Tuning a nanobody against a Caulobacter glyoxylase I family protein

The target, a glyoxylase I family protein from Caulobacter: MPASSSPLASVLGPSHIALEVADLERSLQFYTSVLGLEIFYDERQTATPPSIKGVVAGFAIELAQIQPPPAANGPTQVKPPAGAPCVAFTVEDAIGAHGRLRAAGVSVESAVKEVQGVKFFYVYDPDGYPMELIEFPPGARALADLRRYFDATPSV

The starting nanobody: QVQLVESGGGSVQAGGSLRLSCAASGYTDSLLSMGWFRQAPGKEREGVAALNTRLNVAYYADSVKGRFTVSLDNAKNTVYLQMNSLKPEDTALYYCAATDEPGWPSLSESDYNYWGQGTQVTVSA

This is the structural model for those sequences.
């Protein structure tokens, strides 16, 4: 791999995302039911803040209880600020997933968008964190796989 | 219009059980979330349990976990709250709440659009 310079941080790859959530049990139920989160390390009793680590299709997610925990009748959402990063998950069938999520009462955008064969929509978790569910054309499973389409096309 | 009617309240001694019912009526195809709230004299109303009616996924306030169970009868459009091992501090006016707006079930009253009139539960020492 030819390189003219080295980056200042020697990144080895993606590790995980971490979300601070208002109610850890509620978020765990959402991610398990909606995205198929599988817990691999449960630190609810041993960590400060209480936390859970799991995977969604092999990608690691940490859910951590905000501190201090909300009062019994206090705010029930973190509500991320405008411009916060959005995590994306590749799905097999965006239109079908949208329909099932909508029928289950999950907060989703009203329609699936399509741009050049890529289909996507946003879903919102219990704290208002946006997540993109995105389906790529056949032969691609992630955004980086599309480099071949764009590198092979000089201009449009 | 959605109407919610609670029933099943009453008086019971500590350690006893009660089952509350919340019958929903109206022409919505279904309510997406339903919840139980309670208000003790001189206190703020607080969330007790919440249910996603489509996935049948429930979650509970810490103070009632393991003692209370929420369930849904789809045929009757009725939500139940089974309250076991009741304590004097469970004494309150219990409200059923619902929303037809998308979202995950919540113990926050601001997330609910429809409310019942309440049913009294009294637990004596």

The site consists of two helical stretches of the target, around Gln29 and Ala104, and nearby loops. The nanobody's CDR2 lies against both helices, while CDR3 reaches between them and along the loop at target Gly105. Numbering is sequential along each chain, not an antibody scheme. All structures and effects on binding described here are computed, not measured.

Each step mutates the nanobody and is compared with the reference, the best design so far. The first is S108D in CDR3, where the serine rests against target Thr76. The predicted effect is negative, and no reliable binding pose emerges. A carboxylate is costly to shield from water, which may matter in this arrangement of the loop.

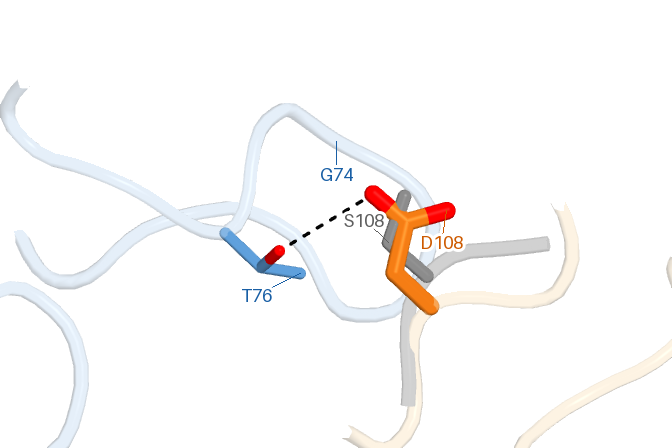
S108D near target Gly74 and Thr76, with the old side chain gray, the new one orange and target residues blue. Throughout, dashed lines are the polar contacts of just the one model drawn; the discussion ignores those that don't recur across predictions.

Next is W104Y. This CDR3 tryptophan nestles among target Arg26, Gln29, Phe30, Ser33, Val34, Val106 and Pro126. Computed binding goes down sharply, and the complex becomes uncertain. Tyrosine's smaller ring probably underfills this largely hydrophobic pocket.

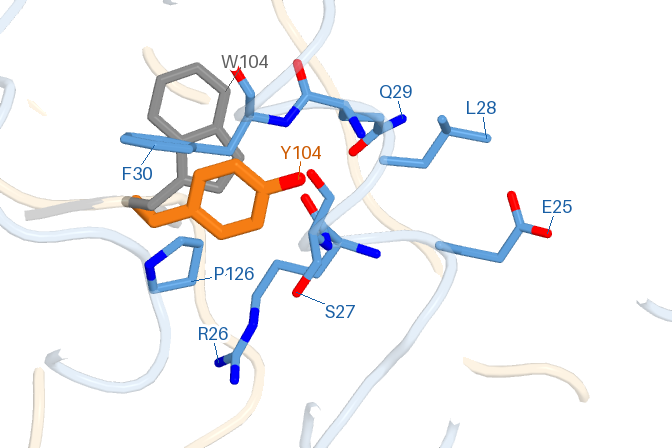
W104Y overlaid on the earlier pose, near target Arg26, Gln29, Phe30 and Pro126.

G103K replaces a CDR3 glycine whose backbone hydrogen-bonds to that of target Gly105. The variant ranks higher and becomes the reference. The bond survives, while nanobody Tyr59 gains contact with target Glu25 and nanobody Pro102 with Gly105. Lysine's side chain finds no partner, so any benefit is probably indirect, perhaps through loop shape.

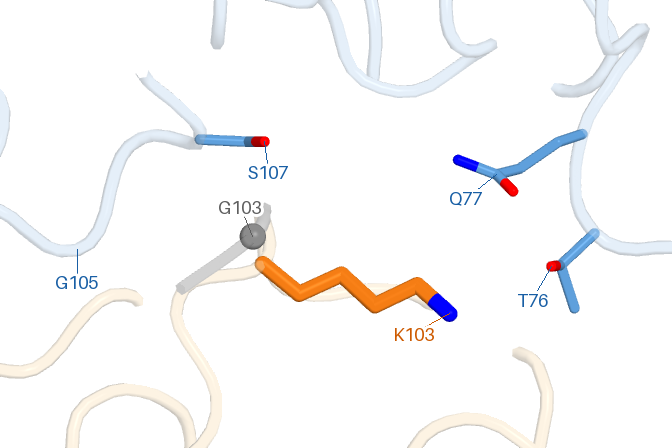
G103K with target Thr76, Gln77, Gly105 and Ser107.

S108D is tried on this new background, where the serine still meets target Thr76. This time the predicted effect is strongly negative, again without a trustworthy pose. The nearby lysine does not rescue the acid.

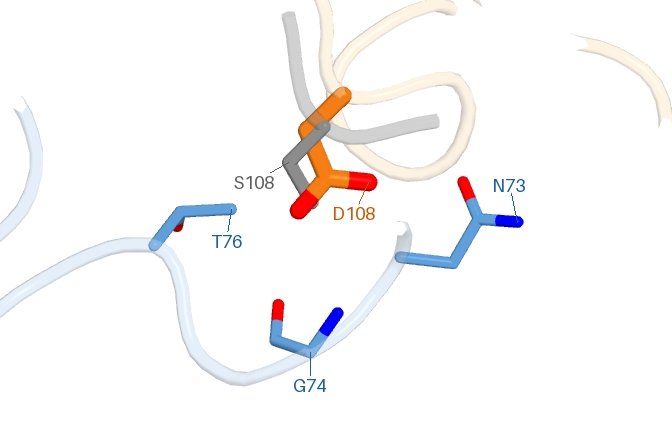
S108D with target Asn73, Gly74 and Thr76.

S106D changes a CDR3 serine that just grazes target Arg26. The result is expected to be a much weaker binder, and its placement is unreliable. A salt bridge to the arginine looks plausible, but target Asp23 is also close and may repel the added charge.

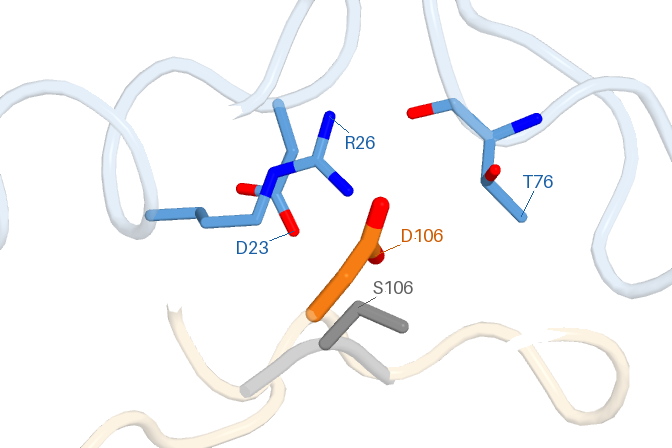
S106D overlaid on the earlier pose, near target Asp23, Arg26 and Thr76.

In CDR2, R54K swaps an arginine that lies against target Ala103 and Ala104 and hydrogen-bonds to the Ala103 backbone. Computed binding goes up, and the mutation is kept. Lysine touches only Ala104, so the contacts don't explain the gain, though the hydrogen bond appears dispensable.

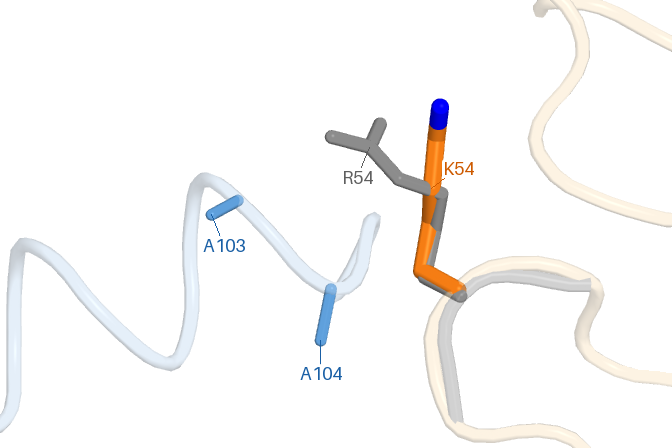
R54K with target Ala103 and Ala104.

K54F then puts a ring in place of that lysine on target Ala104. It ranks lower, even though phenylalanine reaches both Ala103 and Ala104. This helix end may prefer a flexible, charged neighbor to extra hydrophobic cover.

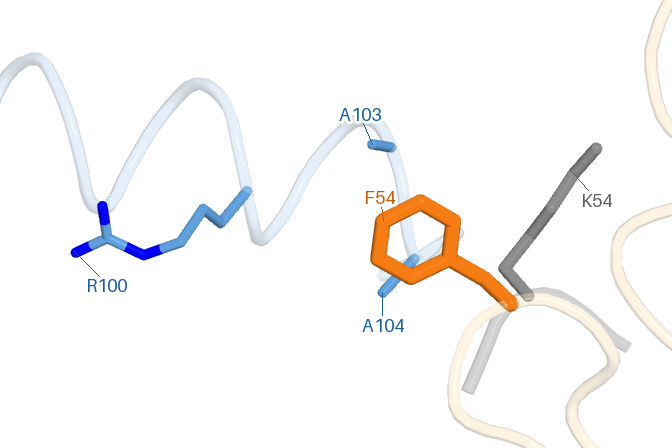
K54F with target Arg100, Ala103 and Ala104.

Y59T alters the CDR2 tyrosine that hydrogen-bonds to target Asp23 and spreads over Glu25, Arg26 and Gln29. The predicted effect is large and negative, with no dependable docking. Threonine keeps a hydroxyl but is probably too short to cover that helix face.

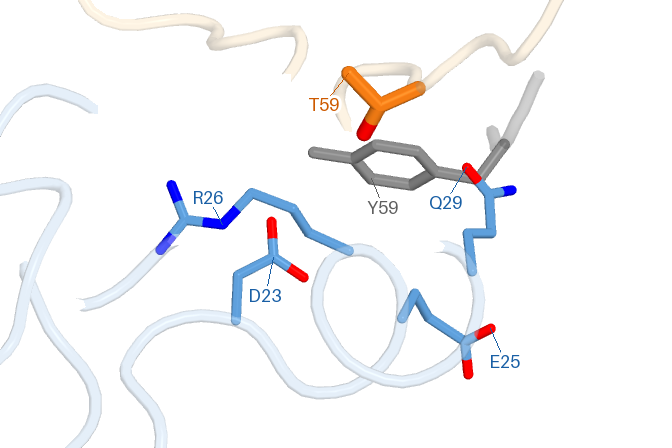
Y59T with target Asp23, Glu25, Arg26 and Gln29.

Y59D replaces the same tyrosine, with the same partners, by an acid. Computed binding drops steeply and the pose is left in doubt. Besides losing the ring, it would set a negative charge near target Asp23 and Glu25.

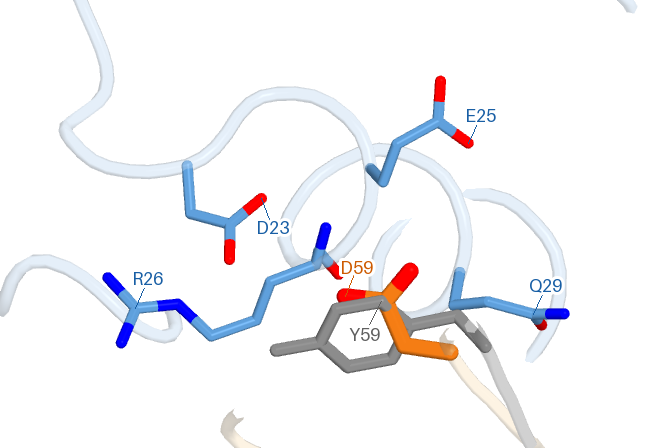
Y59D overlaid on the earlier pose, near target Asp23, Glu25, Arg26 and Gln29.

Back in CDR3, L107Y enlarges a leucine that only brushes target Asp23. This design is expected to be a stronger binder and takes over as the reference. The tyrosine lightly touches Asp23 and Thr76. Meanwhile, hydrogen bonds from nanobody Ala58 to target Gln29 and from Tyr59 to Asp23 disappear, as does Trp104's contact with Ser33. These changes offer no clear reason for the gain.

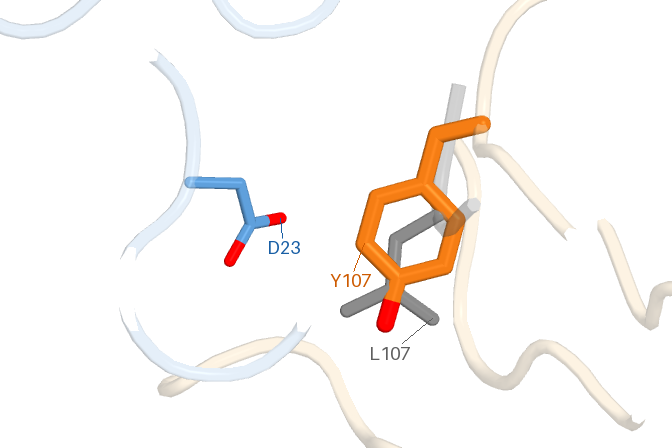
L107Y beside target Asp23.

A58G + Y59W + S108T changes three residues together. Beforehand, Ala58 skims target Gln29, Tyr59 covers Glu25 and Arg26, and Ser108 meets Thr76. The combination ranks far lower. Gly58 and Thr108 keep their predecessors' contacts, while Trp59 lies on Arg26 and Gln29. A looser backbone or an oversized ring could be responsible, but the mutations can't be separated.

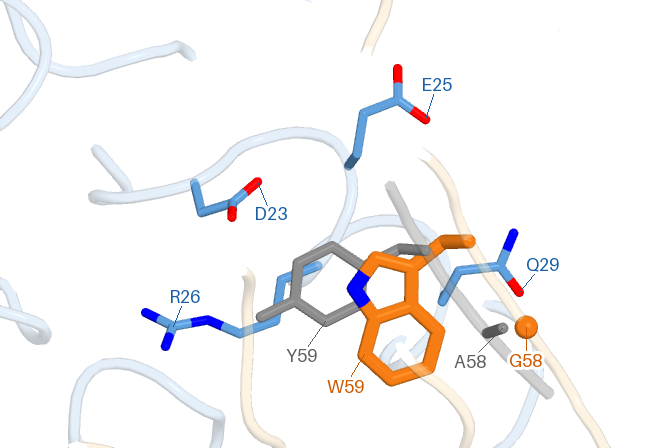
Y59W and A58G with target Asp23, Glu25, Arg26 and Gln29.

P102I + K103G + S108D reworks CDR3, where Pro102 leans on target Gly105, Lys103 bonds to its backbone, and Ser108 sits by Thr76. The predicted effect is positive, and all three mutations carry forward. Ile102 spans Gly105 and Ser107, the restored glycine keeps the backbone bond, and Asp108 lightly contacts Asn73, Gly74 and Pro75. The Ala58 bond to Gln29 and the Trp104 contact with Ser33 return, although nanobody Asp62 now sits near the like-charged target Glu25. No single mutation can take credit. Aspartate's tolerance here suggests that its cost depends on the surrounding loop.

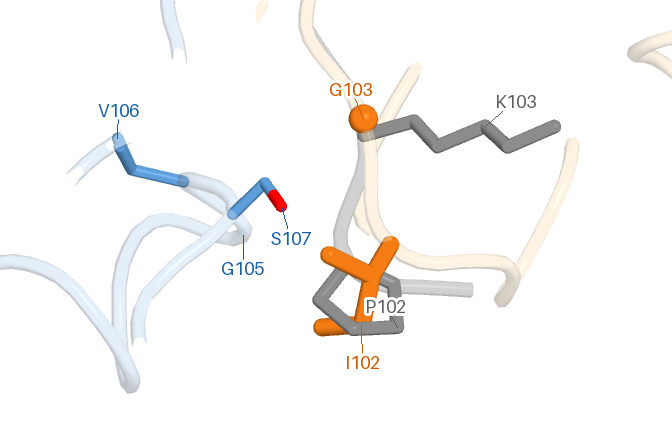
P102I and K103G with target Gly105, Val106 and Ser107.

I102A + W104Y + Y107L shrinks the isoleucine on target Gly105 and Ser107, the tryptophan in its pocket, and the tyrosine that now rests on target Pro75. Computed binding goes down heavily, and no convincing complex forms. W104Y could be enough, given its earlier result.

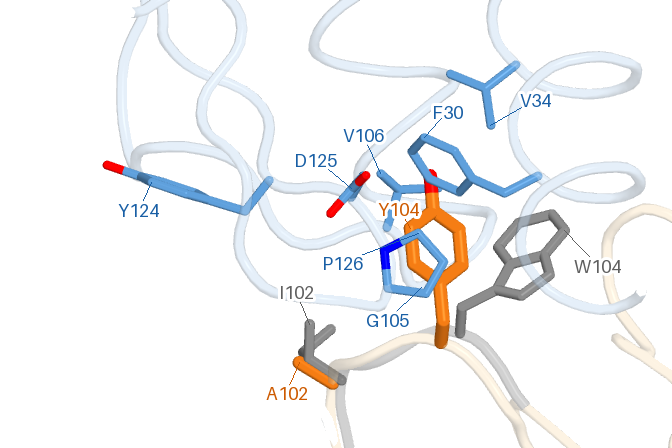
W104Y and I102A overlaid on the earlier pose, near target Phe30, Val34, Gly105 and Pro126.

Y107T alone removes the ring from target Pro75. The variant is expected to be a far weaker binder, with an unsettled pose. Aromatic rings stack well against proline, and threonine probably lacks the reach and surface to substitute.

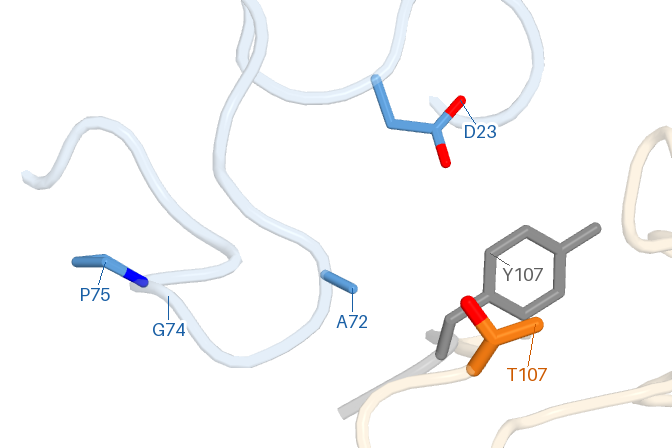
Y107T with target Asp23, Ala72, Gly74 and Pro75.

I102L + S106R + Y107V affects the residues touching target Gly105 and Ser107, Arg26, and Pro75, respectively. It ranks much lower and cannot be placed with confidence. Losing the ring at 107 or bringing an arginine near Arg26 might each hurt, and leucine's share is unknown.

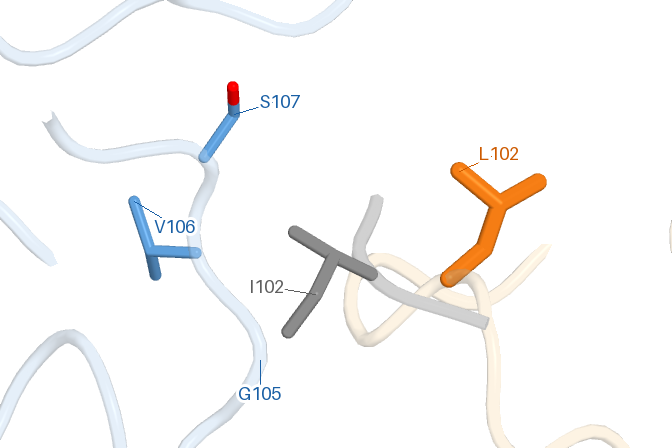
I102L with target Gly105, Val106 and Ser107.

Y59L returns to the tyrosine lying across target Glu25 and Arg26. Computed binding falls a long way, and the docking is unreliable. With the Asp23 hydrogen bond already gone from the reference, this suggests that the flat ring itself matters and that hydrophobicity is not enough.

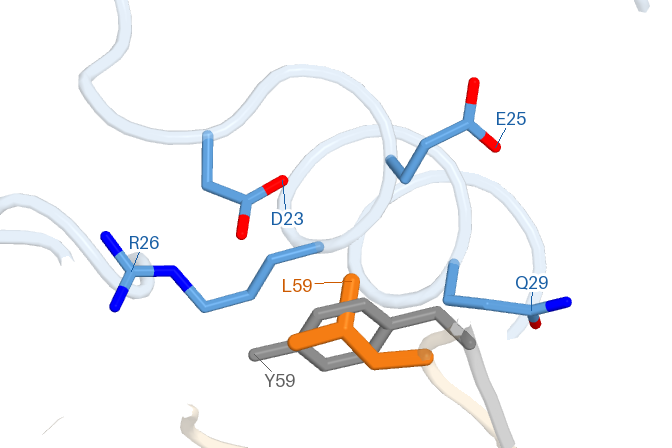
Y59L overlaid on the earlier pose, near target Asp23, Glu25, Arg26 and Gln29.

W104Y is tested alone on the current reference, whose tryptophan fills the same pocket by target Phe30 and Pro126. The predicted effect is again strongly negative, with no credible pose. The remodeled loop seems just as dependent on the larger ring.

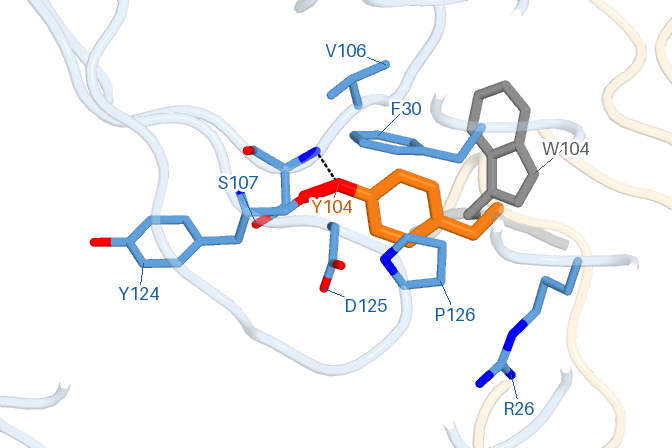
W104Y with target Arg26, Phe30, Val106 and Pro126.

L32I + K54L + S106L involves all three CDRs: Leu32 contacts target Gly105, Lys54 contacts Ala104, and Ser106 grazes Arg26. The variant ranks far lower, with its binding mode unresolved. Two polar side chains become greasy and a third branches differently, but the blame can't be apportioned.

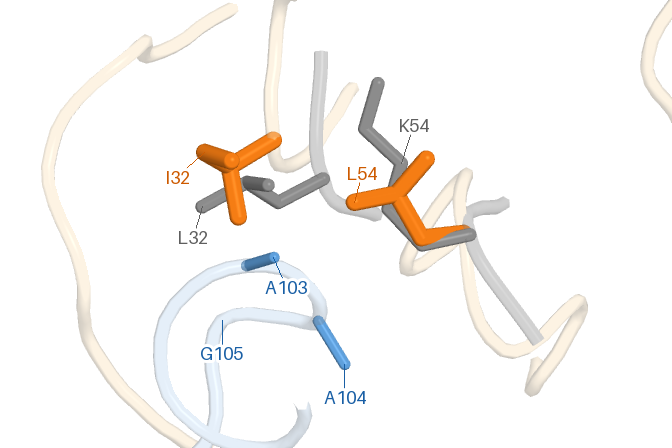
K54L and L32I with target Ala103, Ala104 and Gly105.

The best design overall carries R54K + P102I + L107Y + S108D. It is expected to be a much stronger binder than the start, and its modeled interface is confident.

Its sequence: QVQLVESGGGSVQAGGSLRLSCAASGYTDSLLSMGWFRQAPGKEREGVAALNTKLNVAYYADSVKGRFTVSLDNAKNTVYLQMNSLKPEDTALYYCAATDEIGWPSYDESDYNYWGQGTQVTVSA

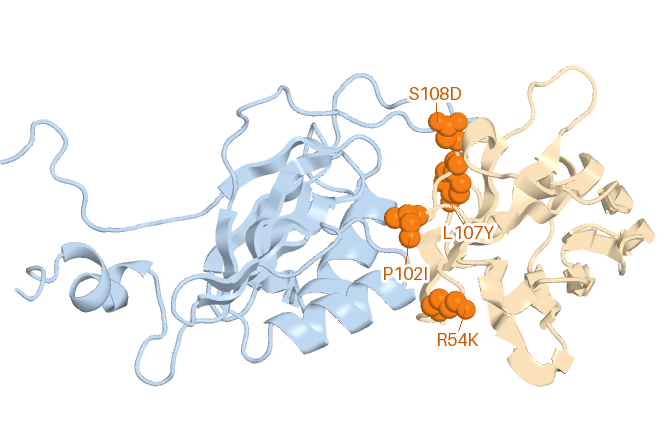
The final complex, with the target pale blue, the nanobody pale orange and side chains that differ from the start as orange spheres.

For this target, the predictions favor three aromatic residues on the nanobody: Trp104 in the pocket lined by target Phe30, Val34, Val106 and Pro126, Tyr59 across Glu25 and Arg26, and Tyr107 against Pro75. Position 103 pairs with the backbone of target Gly105 as either glycine or lysine, with Leu32 and Ile102 adding hydrophobic contact nearby. At target Ala104, nanobody Asn52 bonds to the backbone, Leu55 supplies cover, and lysine is preferred at 54 over arginine or phenylalanine.

The framework also takes part in the final model. Nanobody Glu44 and Gly47 hydrogen-bond to target Asn73 and Ala72, and Lys65 forms a salt bridge with Glu25 despite lying near target Arg44. None of these positions is tested by mutation.

The predictions argue against shrinking any of the three aromatics and against an acid at 59 or 106, where every replacement tried for serine, alone or in combination, ranks far lower. Aspartate at 108 is accepted only in the remodeled CDR3, so it should be judged together with its loop.